# Supplementary Note: Sequential Edits to a Nanobody Against a YtkA-like Domain-Containing Protein

The target is a YtkA-like domain-containing protein from Hyphomicrobiales.

Target sequence: MSRLPPTASLAVLALLTAAPALAADRATVAVSCVPAGSSLVFDCTFRLTNARTGAPLDGAELTVGADMPSMPLAHNVRPVAAKPTGAPGEYTARLELEMTGDWALRIKVGGPLRDQLVEVLSFTEDAAGPPARKAGRPRPGDRR

Starting nanobody, numbered sequentially from its first residue: EVQLVESGGGLVQAGGSLRLSCVASGITFDGFAMAWYRQPPGNERDWVATIFGERTAYADSVKGRFTVSRDNAKNTLYLQMNSLEPEDTATYYCWDFEYKIWGQGTLVTVSS

Modelled complex:
Amino acid sequence: MSRLPPTASLAVLALLTAAPALAADRATVAVSCVPAGSSLVFDCTFRLTNARTGAPLDGAELTVGADMPSMPLAHNVRPVAAKPTGAPGEYTARLELEMTGDWALRIKVGGPLRDQLVEVLSFTEDAAGPPARKAGRPRPGDRR
Amino acid sequence: EVQLVESGGGLVQAGGSLRLSCVASGITFDGFAMAWYRQPPGNERDWVATIFGERTAYADSVKGRFTVSRDNAKNTLYLQMNSLEPEDTATYYCWDFEYKIWGQGTLVTVSS
Repeated sequence: MSRLPPTASLAVLALLTAAPALAADRATVAVSCVPAGSSLVFDCTFRLTNARTGAPLDGAELTVGADMPSMPLAHNVRPVAAKPTGAPGEYTARLELEMTGDWALRIKVGGPLRDQLVEVLSFTEDAAGPPARKAGRPRPGDRR
Repeated sequence: EVQLVESGGGLVQAGGSLRLSCVASGITFDGFAMAWYRQPPGNERDWVATIFGERTAYADSVKGRFTVSRDNAKNTLYLQMNSLEPEDTATYYCWDFEYKIWGQGTLVTVSS
């Protein structure tokens, strides 16, 4: 008389109800760009951290491309490799943009951690910052 | 609870000076970029100045009149505003590029 209930449950086991690994490590990035002396040329600094632990991500391979969210295929910027600055989790790249406005920086992270991040910045002739908040829907929780 | 709080705004006559402060709480400044922005009444928020480490950058409209500085030990960003003009009237905000947060703003009114 088999006491091994077949309930083992093949189906249950088949689901393996594997705990979601969604807390697997992701990257977080902070970006600041300053003018590099020529119109629409910026030196951008990236601070890369592990989203789960907050630790700096050293030894990463960063490639940075850019496109305009309003015209994503019309103004592609050739991807460039970012270089370490020597500070923890910090990298720098020079970006050459075709016009002012909002640009999505597409940051491909390779090495010990693989990720792909998007940071939208508003670029003028002399600055890069958060996207302009124009007439439009405010983000939830953004009111103060 | 991460916050940025601006202070030092007020009413000033043209040609006058003000010094704004932006104090952070719940975070520690570690030398990444911070900036000042301003929003004139009925207009969009415009960039004023950025500081990153020892590097500074300014909008053309404020160069030579405004100075951004910071004291990381006090978690405070400053904006010294000299030779104020009526066109400088705005709500001034600080921005932290690392934590991606705004302050609540401080109103500067420059009268003729």

All structures and binding outcomes described here are computed estimates, and experiments would be needed to confirm them.

## CDR3 and its neighbors against the S32, R47 and E119 surface

The first edit was F97Y, in CDR3 of the starting design. The reading for F97Y is a probable loss in affinity, so the starting design remained the working design. F97 had packed against the target's S32 and G129. Y97 kept S32 and added a hydrogen bond to the backbone of the target's A128, but G129 was no longer in contact. Elsewhere, the binder's E44 came to rest on the target's G136. The contacts alone do not show why this exchange should be unfavorable.

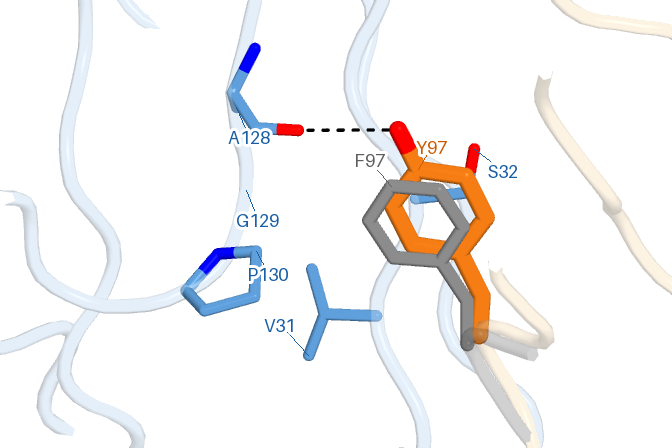
Close-up of F97Y, with the old side chain in gray, the new one in orange and the target's V31, S32, A128, G129 and P130 in blue. The close-ups each come from a single predicted structure, whose polar contacts are dashed; some don't hold up in repeat predictions, and the text doesn't count them.

The next design combined A57K in CDR2 with E98G in CDR3. A57K + E98G was predicted to make the binder engage the target worse, and it was set aside. A57 had made no lasting contact, whereas K57 lay against the target's V34. E98 had packed on the target's A30 and R47 and formed a salt bridge with R47; G98 only grazed A30. Glycine has no side chain to offer R47 either charge or bulk, which may have contributed, though the two edits were not separated.

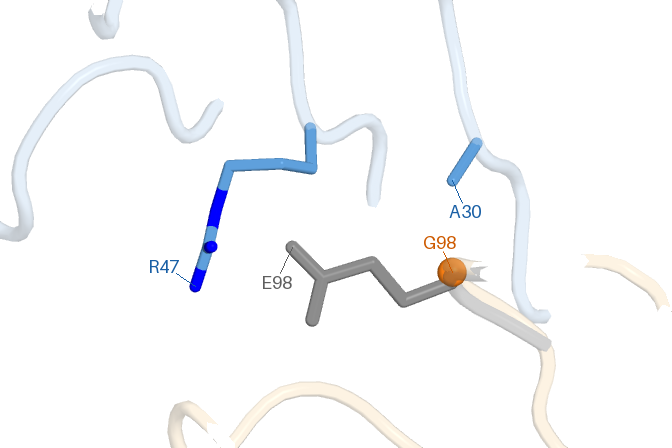
Close-up of E98G beside the target's A30 and R47.

R55Y in CDR2 and F97M in CDR3 were then tried together. The computed effect of R55Y + F97M was to lower affinity by a large margin, and the working design stood. R55 had made no steady contact, while F97 had covered S32 and G129 of the target. The variant's placement could not be modelled with confidence, so there are no new contacts from which to explain the drop or divide it between the edits.

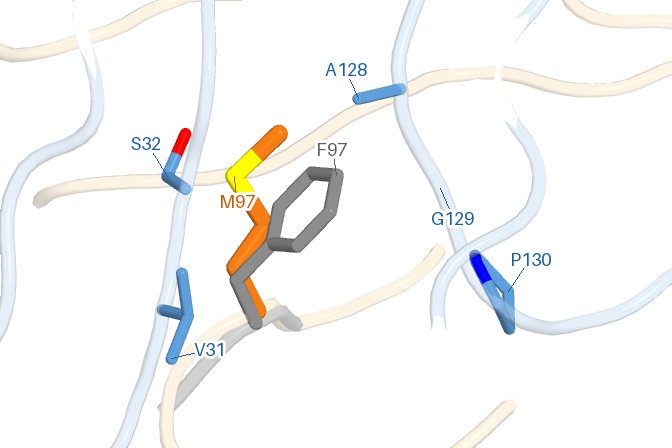
Close-up of F97M, laid onto the earlier design's pose, with the target's V31, S32, A128, G129 and P130.

K100H changed a CDR3 residue that faced the target's E119. Following K100H, the target was expected to be bound far worse than by the working design, which was kept. K100 had formed a salt bridge with E119 and a hydrogen bond to the backbone of V29. No reliable placement was obtained for H100. Histidine is shorter than lysine and mostly uncharged at neutral pH, so a weaker answer to E119 is a plausible reason.

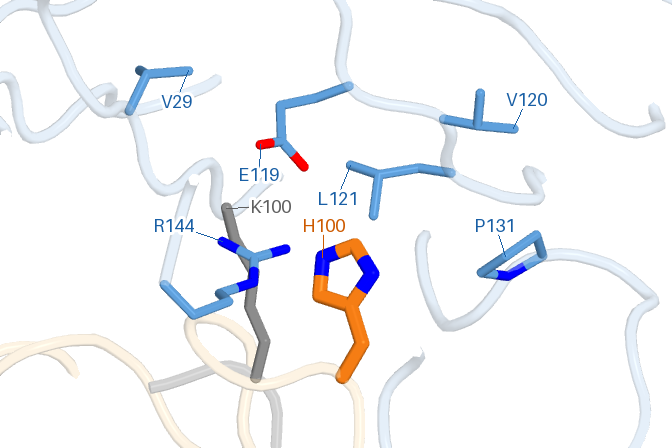
Close-up of K100H near the target's V29, E119, V120, L121, P131 and R144.

Y58T in CDR2 was paired with E98D in CDR3. The Y58T + E98D variant was predicted to lose affinity and was not carried forward. Neither Y58 nor T58 made a steady contact. D98 kept the salt bridge with the target's R47 but gave up E98's packing on A30 and R47, as might be expected of a shorter side chain. The binder also shifted: T50 and A57 gained V34, while F32 lost S32 and F97 lost G129. The edits cannot be judged separately.

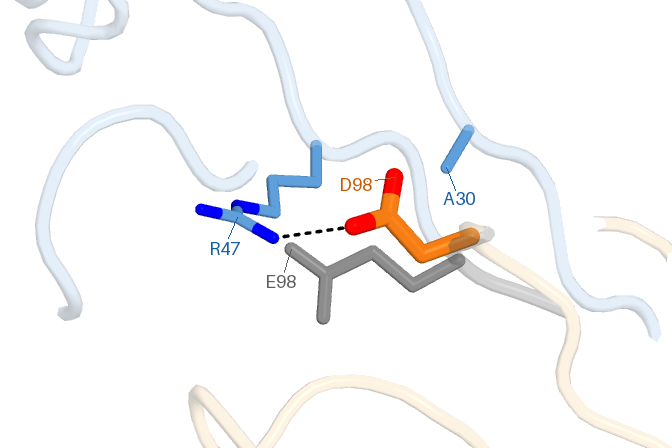
Close-up of E98D beside the target's A30 and R47.

W95Y and E98L, both in CDR3, came next. The predicted outcome of W95Y + E98L for engagement of the target was an improvement, and this became the working design. Y95 still packed on the target's P130, as W95 had. L98 merely brushed A30, and the salt bridge from E98 to R47 was gone. In a shifted pose, F32 gained T45, W47 gained P35 and T50 gained V34; W47 lost D126, F97 lost G129, and K100 lost its hydrogen bond to the V29 backbone. The added packing may have outweighed these losses, but neither edit can claim the gain alone.

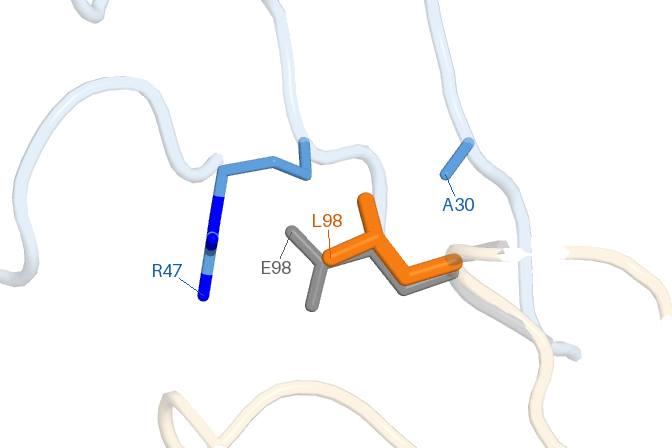
Close-up of E98L beside the target's A30 and R47.

## CDR2 and CDR1 against the V34, T45 and E90 surface

F52K and R55K were made together in CDR2. The reading for F52K + R55K is a probable loss in affinity, and a large one, so the working design did not change. F52 had packed on the target's V34, and R55 had formed a salt bridge with E90. K52 now packed on T45 and took over the salt bridge with E90, while K55 had no steady contact. The pose shifted as well. With one charge pair replaced by another, the contacts do not account for so large a drop.

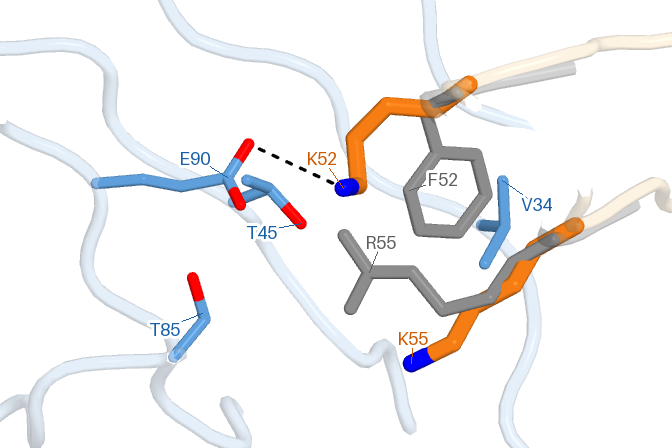
Close-up of F52K + R55K near the target's V34, T45, T85 and E90.

F32L altered the CDR1 residue lying across the target's A30, V31, T45 and R47. F32L was predicted to make the binder engage the target worse, and F32 was retained. L32 kept only R47. As the pose shifted, Y37 reached P130 and F52 reached A30 and V31, but T50 left V34. Leucine is smaller than phenylalanine and has no aromatic ring, so it probably covered this patch less well.

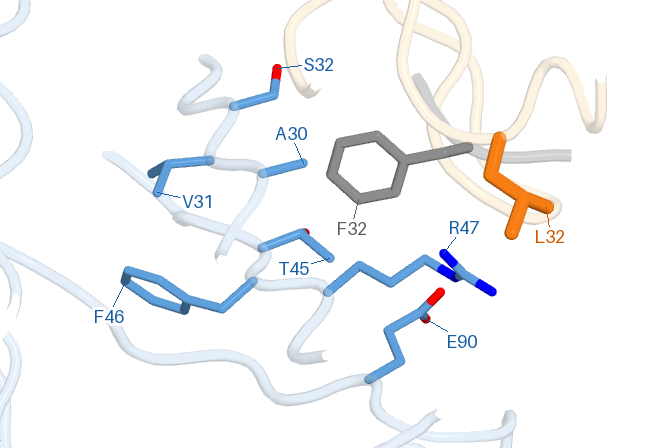
Close-up of F32L near the target's A30, V31, S32, T45, F46, R47 and E90.

T50S was a small edit in CDR2. The computed effect of T50S was to lower affinity, and the working design kept T50. T50 had packed on the target's V34; S50 scarcely reached it. The pose moved, and R55 lost its salt bridge with E90. Serine lacks threonine's methyl group, which probably weakened the greasy contact with V34.

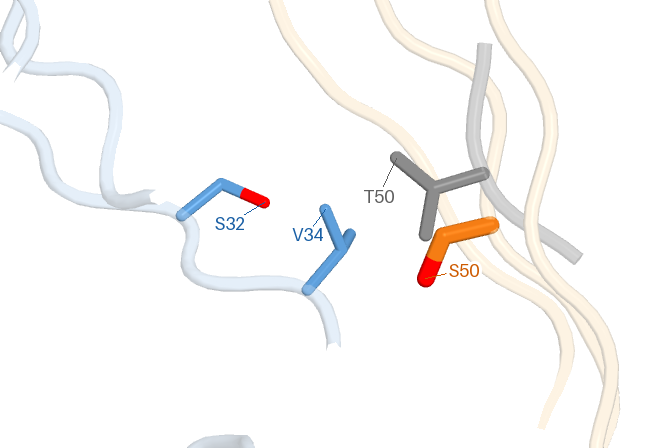
Close-up of T50S beside the target's S32 and V34.

F52D and R55K were then combined in CDR2. Following F52D + R55K, the target was expected to be bound better than by the working design, which this variant replaced. D52 gave up F52's packing on V34 and formed a hydrogen bond with the target's T45, although it sat near the like-charged E90. K55 made no steady contact, so R55's salt bridge with E90 was lost. These contacts do not clearly explain the gain. Still, K55 was also present in F52K + R55K, so on that shared background D52 was predicted to be better than K52.

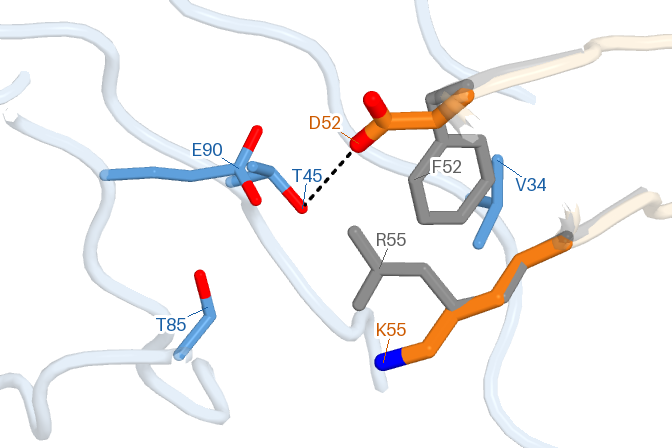
Close-up of F52D + R55K near the target's V34, T45, T85 and E90.

## CDR3 and CDR1 on the new background

F97S replaced the CDR3 ring resting on the target's S32. The F97S variant was predicted to keep its affinity, about level with the working design, which retained F97. S97 only skimmed A30, V31 and S32, while the binder's F32 gained a contact with F46. The ring's contact with S32 may therefore have contributed little in this pose.

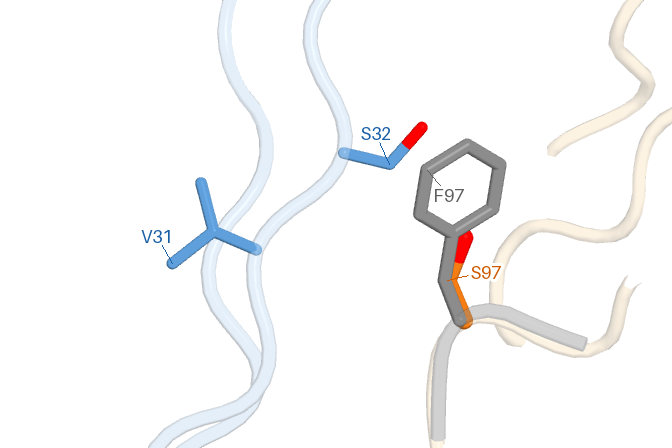
Close-up of F97S beside the target's V31 and S32.

L98E restored the starting residue at position 98. The predicted outcome of L98E for engagement of the target was a loss, so L98 stayed. L98 had touched the target's A30 and R47 only lightly, whereas E98 regained a salt bridge with R47 in a shifted pose. One possible reason is that the charge pair did not repay the cost of drawing charged groups away from water. As a single edit, it showed a predicted preference for leucine over glutamate on this background.

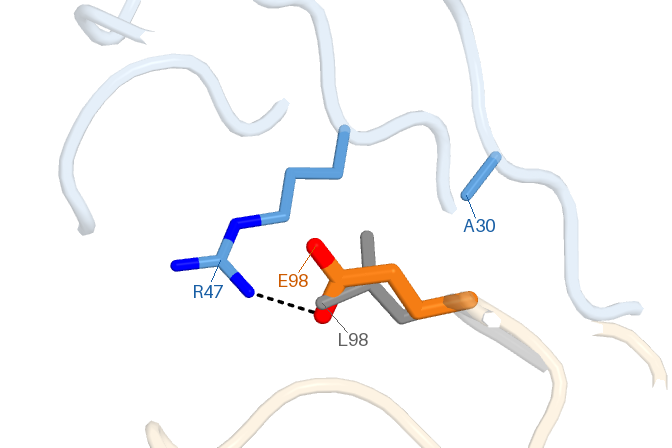
Close-up of L98E beside the target's A30 and R47.

K100F put an aromatic ring where K100 had formed its salt bridge with the target's E119. The reading for K100F is a probable loss in affinity, again a large one, and K100 was kept. F100 made only slight contact with V29, E119 and R143. An uncharged ring cannot pair with E119's negative charge, which is a likely reason for the drop.

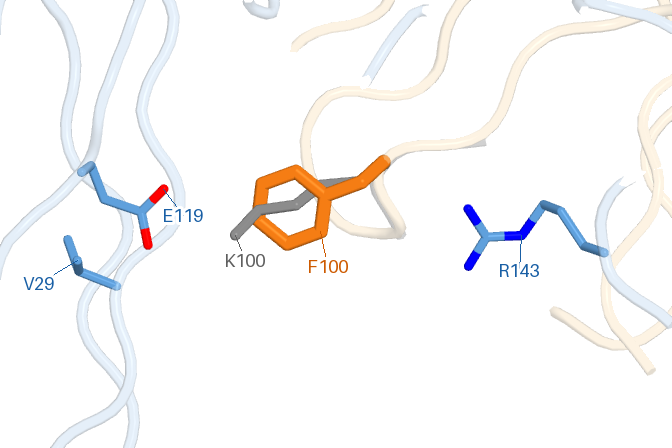
Close-up of K100F near the target's V29, E119 and R143.

F97L returned to the CDR3 position facing the target's S32. F97L was predicted to make the binder engage the target worse, and F97 remained. L97 packed on S32 just as F97 had. The contacts therefore offer no explanation, and loss of the ring is not a sufficient one, since S97 had held level.

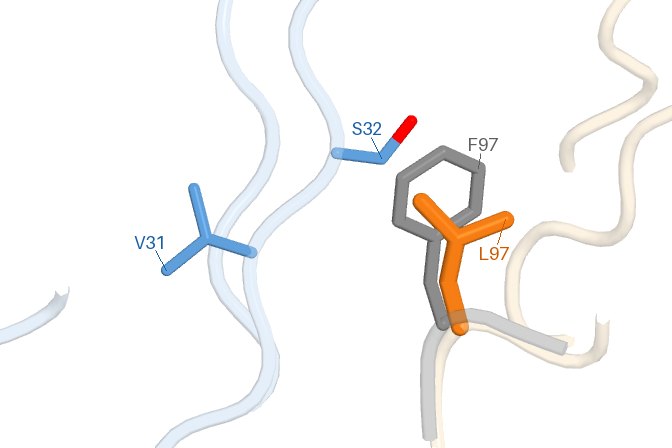
Close-up of F97L beside the target's V31 and S32.

F32V in CDR1 was paired with L98Y in CDR3. The computed effect of F32V + L98Y was to lower affinity by a large margin, and neither edit was adopted. F32 had packed on the target's A30, V31, S32, T45 and R47, with L98 lightly touching A30 and R47. The variant could not be placed reliably. Valine is much smaller than phenylalanine, so poorer cover of this patch is plausible, but L98Y may have contributed too.

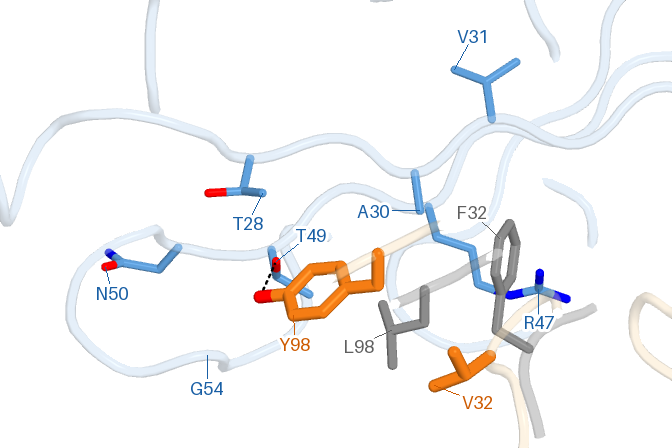
Close-up of F32V + L98Y near the target's T28, A30, V31, R47, T49, N50 and G54.

## The CDR2 edge at V34 and P35

A57Y enlarged a CDR2 side chain already touching the target's V34. Following A57Y, the target was expected to be bound better than by the working design, and A57Y was carried forward. Y57 packed on both V34 and P35. In the shifted pose, W47 gained D126 and F97 gained G129 and P130, while Y37 lost its hydrogen bond to the A128 backbone, W47 lost P35 and T50 lost V34. The larger aromatic side chain probably helped by covering more of this greasy edge.

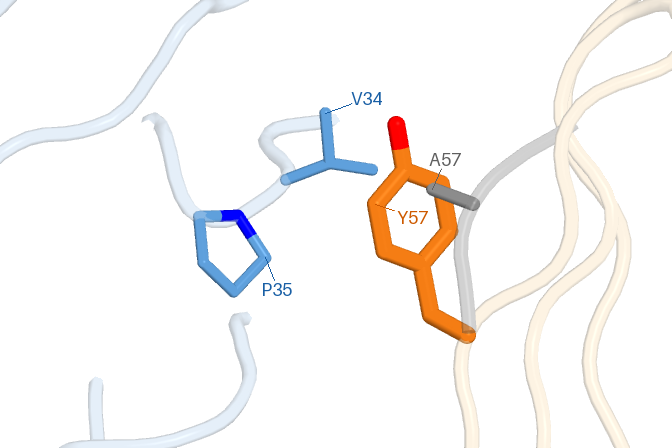
Close-up of A57Y beside the target's V34 and P35.

D52I and Y57L were tried together in CDR2. The D52I + Y57L variant was predicted to lose affinity, leaving the working design in place. D52 had lightly touched the target's V34 and T45, and I52 packed on T45. L57 kept V34 but lost P35. The smaller, non-aromatic leucine may have given up useful cover, but the pose shifted and the two edits were not separated.

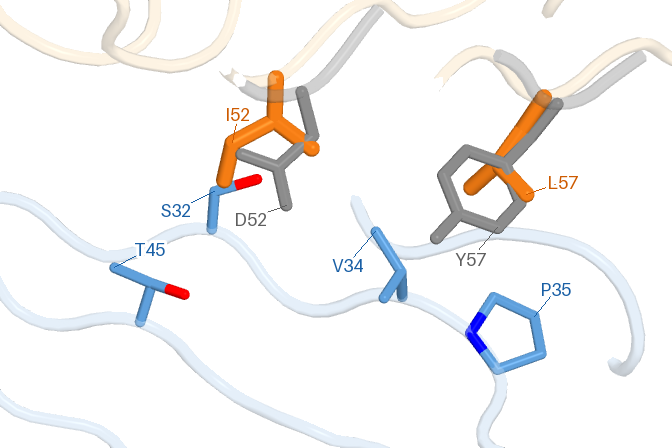
Close-up of Y57L + D52I near the target's S32, V34, P35 and T45.

## The best design and what this target wants

The best design overall was the one completed by A57Y, carrying F52D, R55K, A57Y, W95Y and E98L. It was predicted to bind far better than the starting nanobody.

Best design sequence: EVQLVESGGGLVQAGGSLRLSCVASGITFDGFAMAWYRQPPGNERDWVATIDGEKTYYADSVKGRFTVSRDNAKNTLYLQMNSLEPEDTATYYCYDFLYKIWGQGTLVTVSS

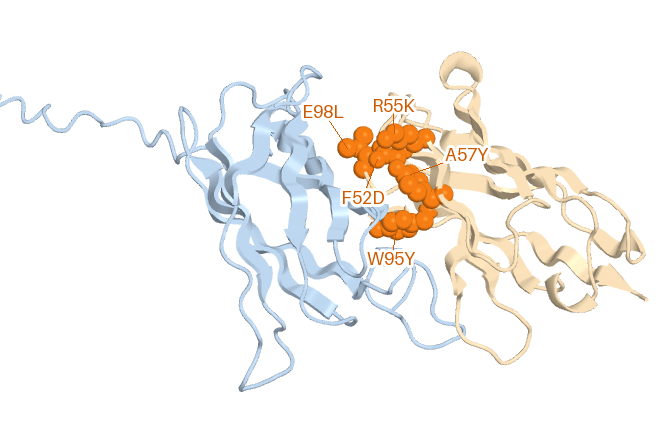
The whole complex, with the target in pale blue, the binder in pale orange and the side chains that differ from the start as orange spheres.

The predictions favor a long, positively charged side chain at K100, facing the target's E119: both histidine and phenylalanine brought large predicted losses. They also favor a broad aromatic at F32, across A30, V31, S32, T45 and R47. Leucine alone was worse there, and valine was far worse alongside L98Y.

At CDR2, Y57 suits the greasy edge formed by V34 and P35, and T50 was preferred to serine when tested. D52 was favored over lysine when K55 was present; isoleucine was worse only in company with Y57L, so its own effect is unknown.

Position 98 favors leucine over glutamate on the later background, even though glutamate can pair with R47. Glycine, aspartate and tyrosine there appeared only in losing combinations. Position 97 is less clear: phenylalanine was kept, serine was level, and tyrosine and leucine were worse. Y95 still packs on P130, but its own contribution was never isolated. D30, which pairs with R47, was never varied, so its importance remains an inference.

The predictions advise against removing the charge at K100, shrinking F32, or counting a new salt bridge or hydrogen bond as a gain in itself.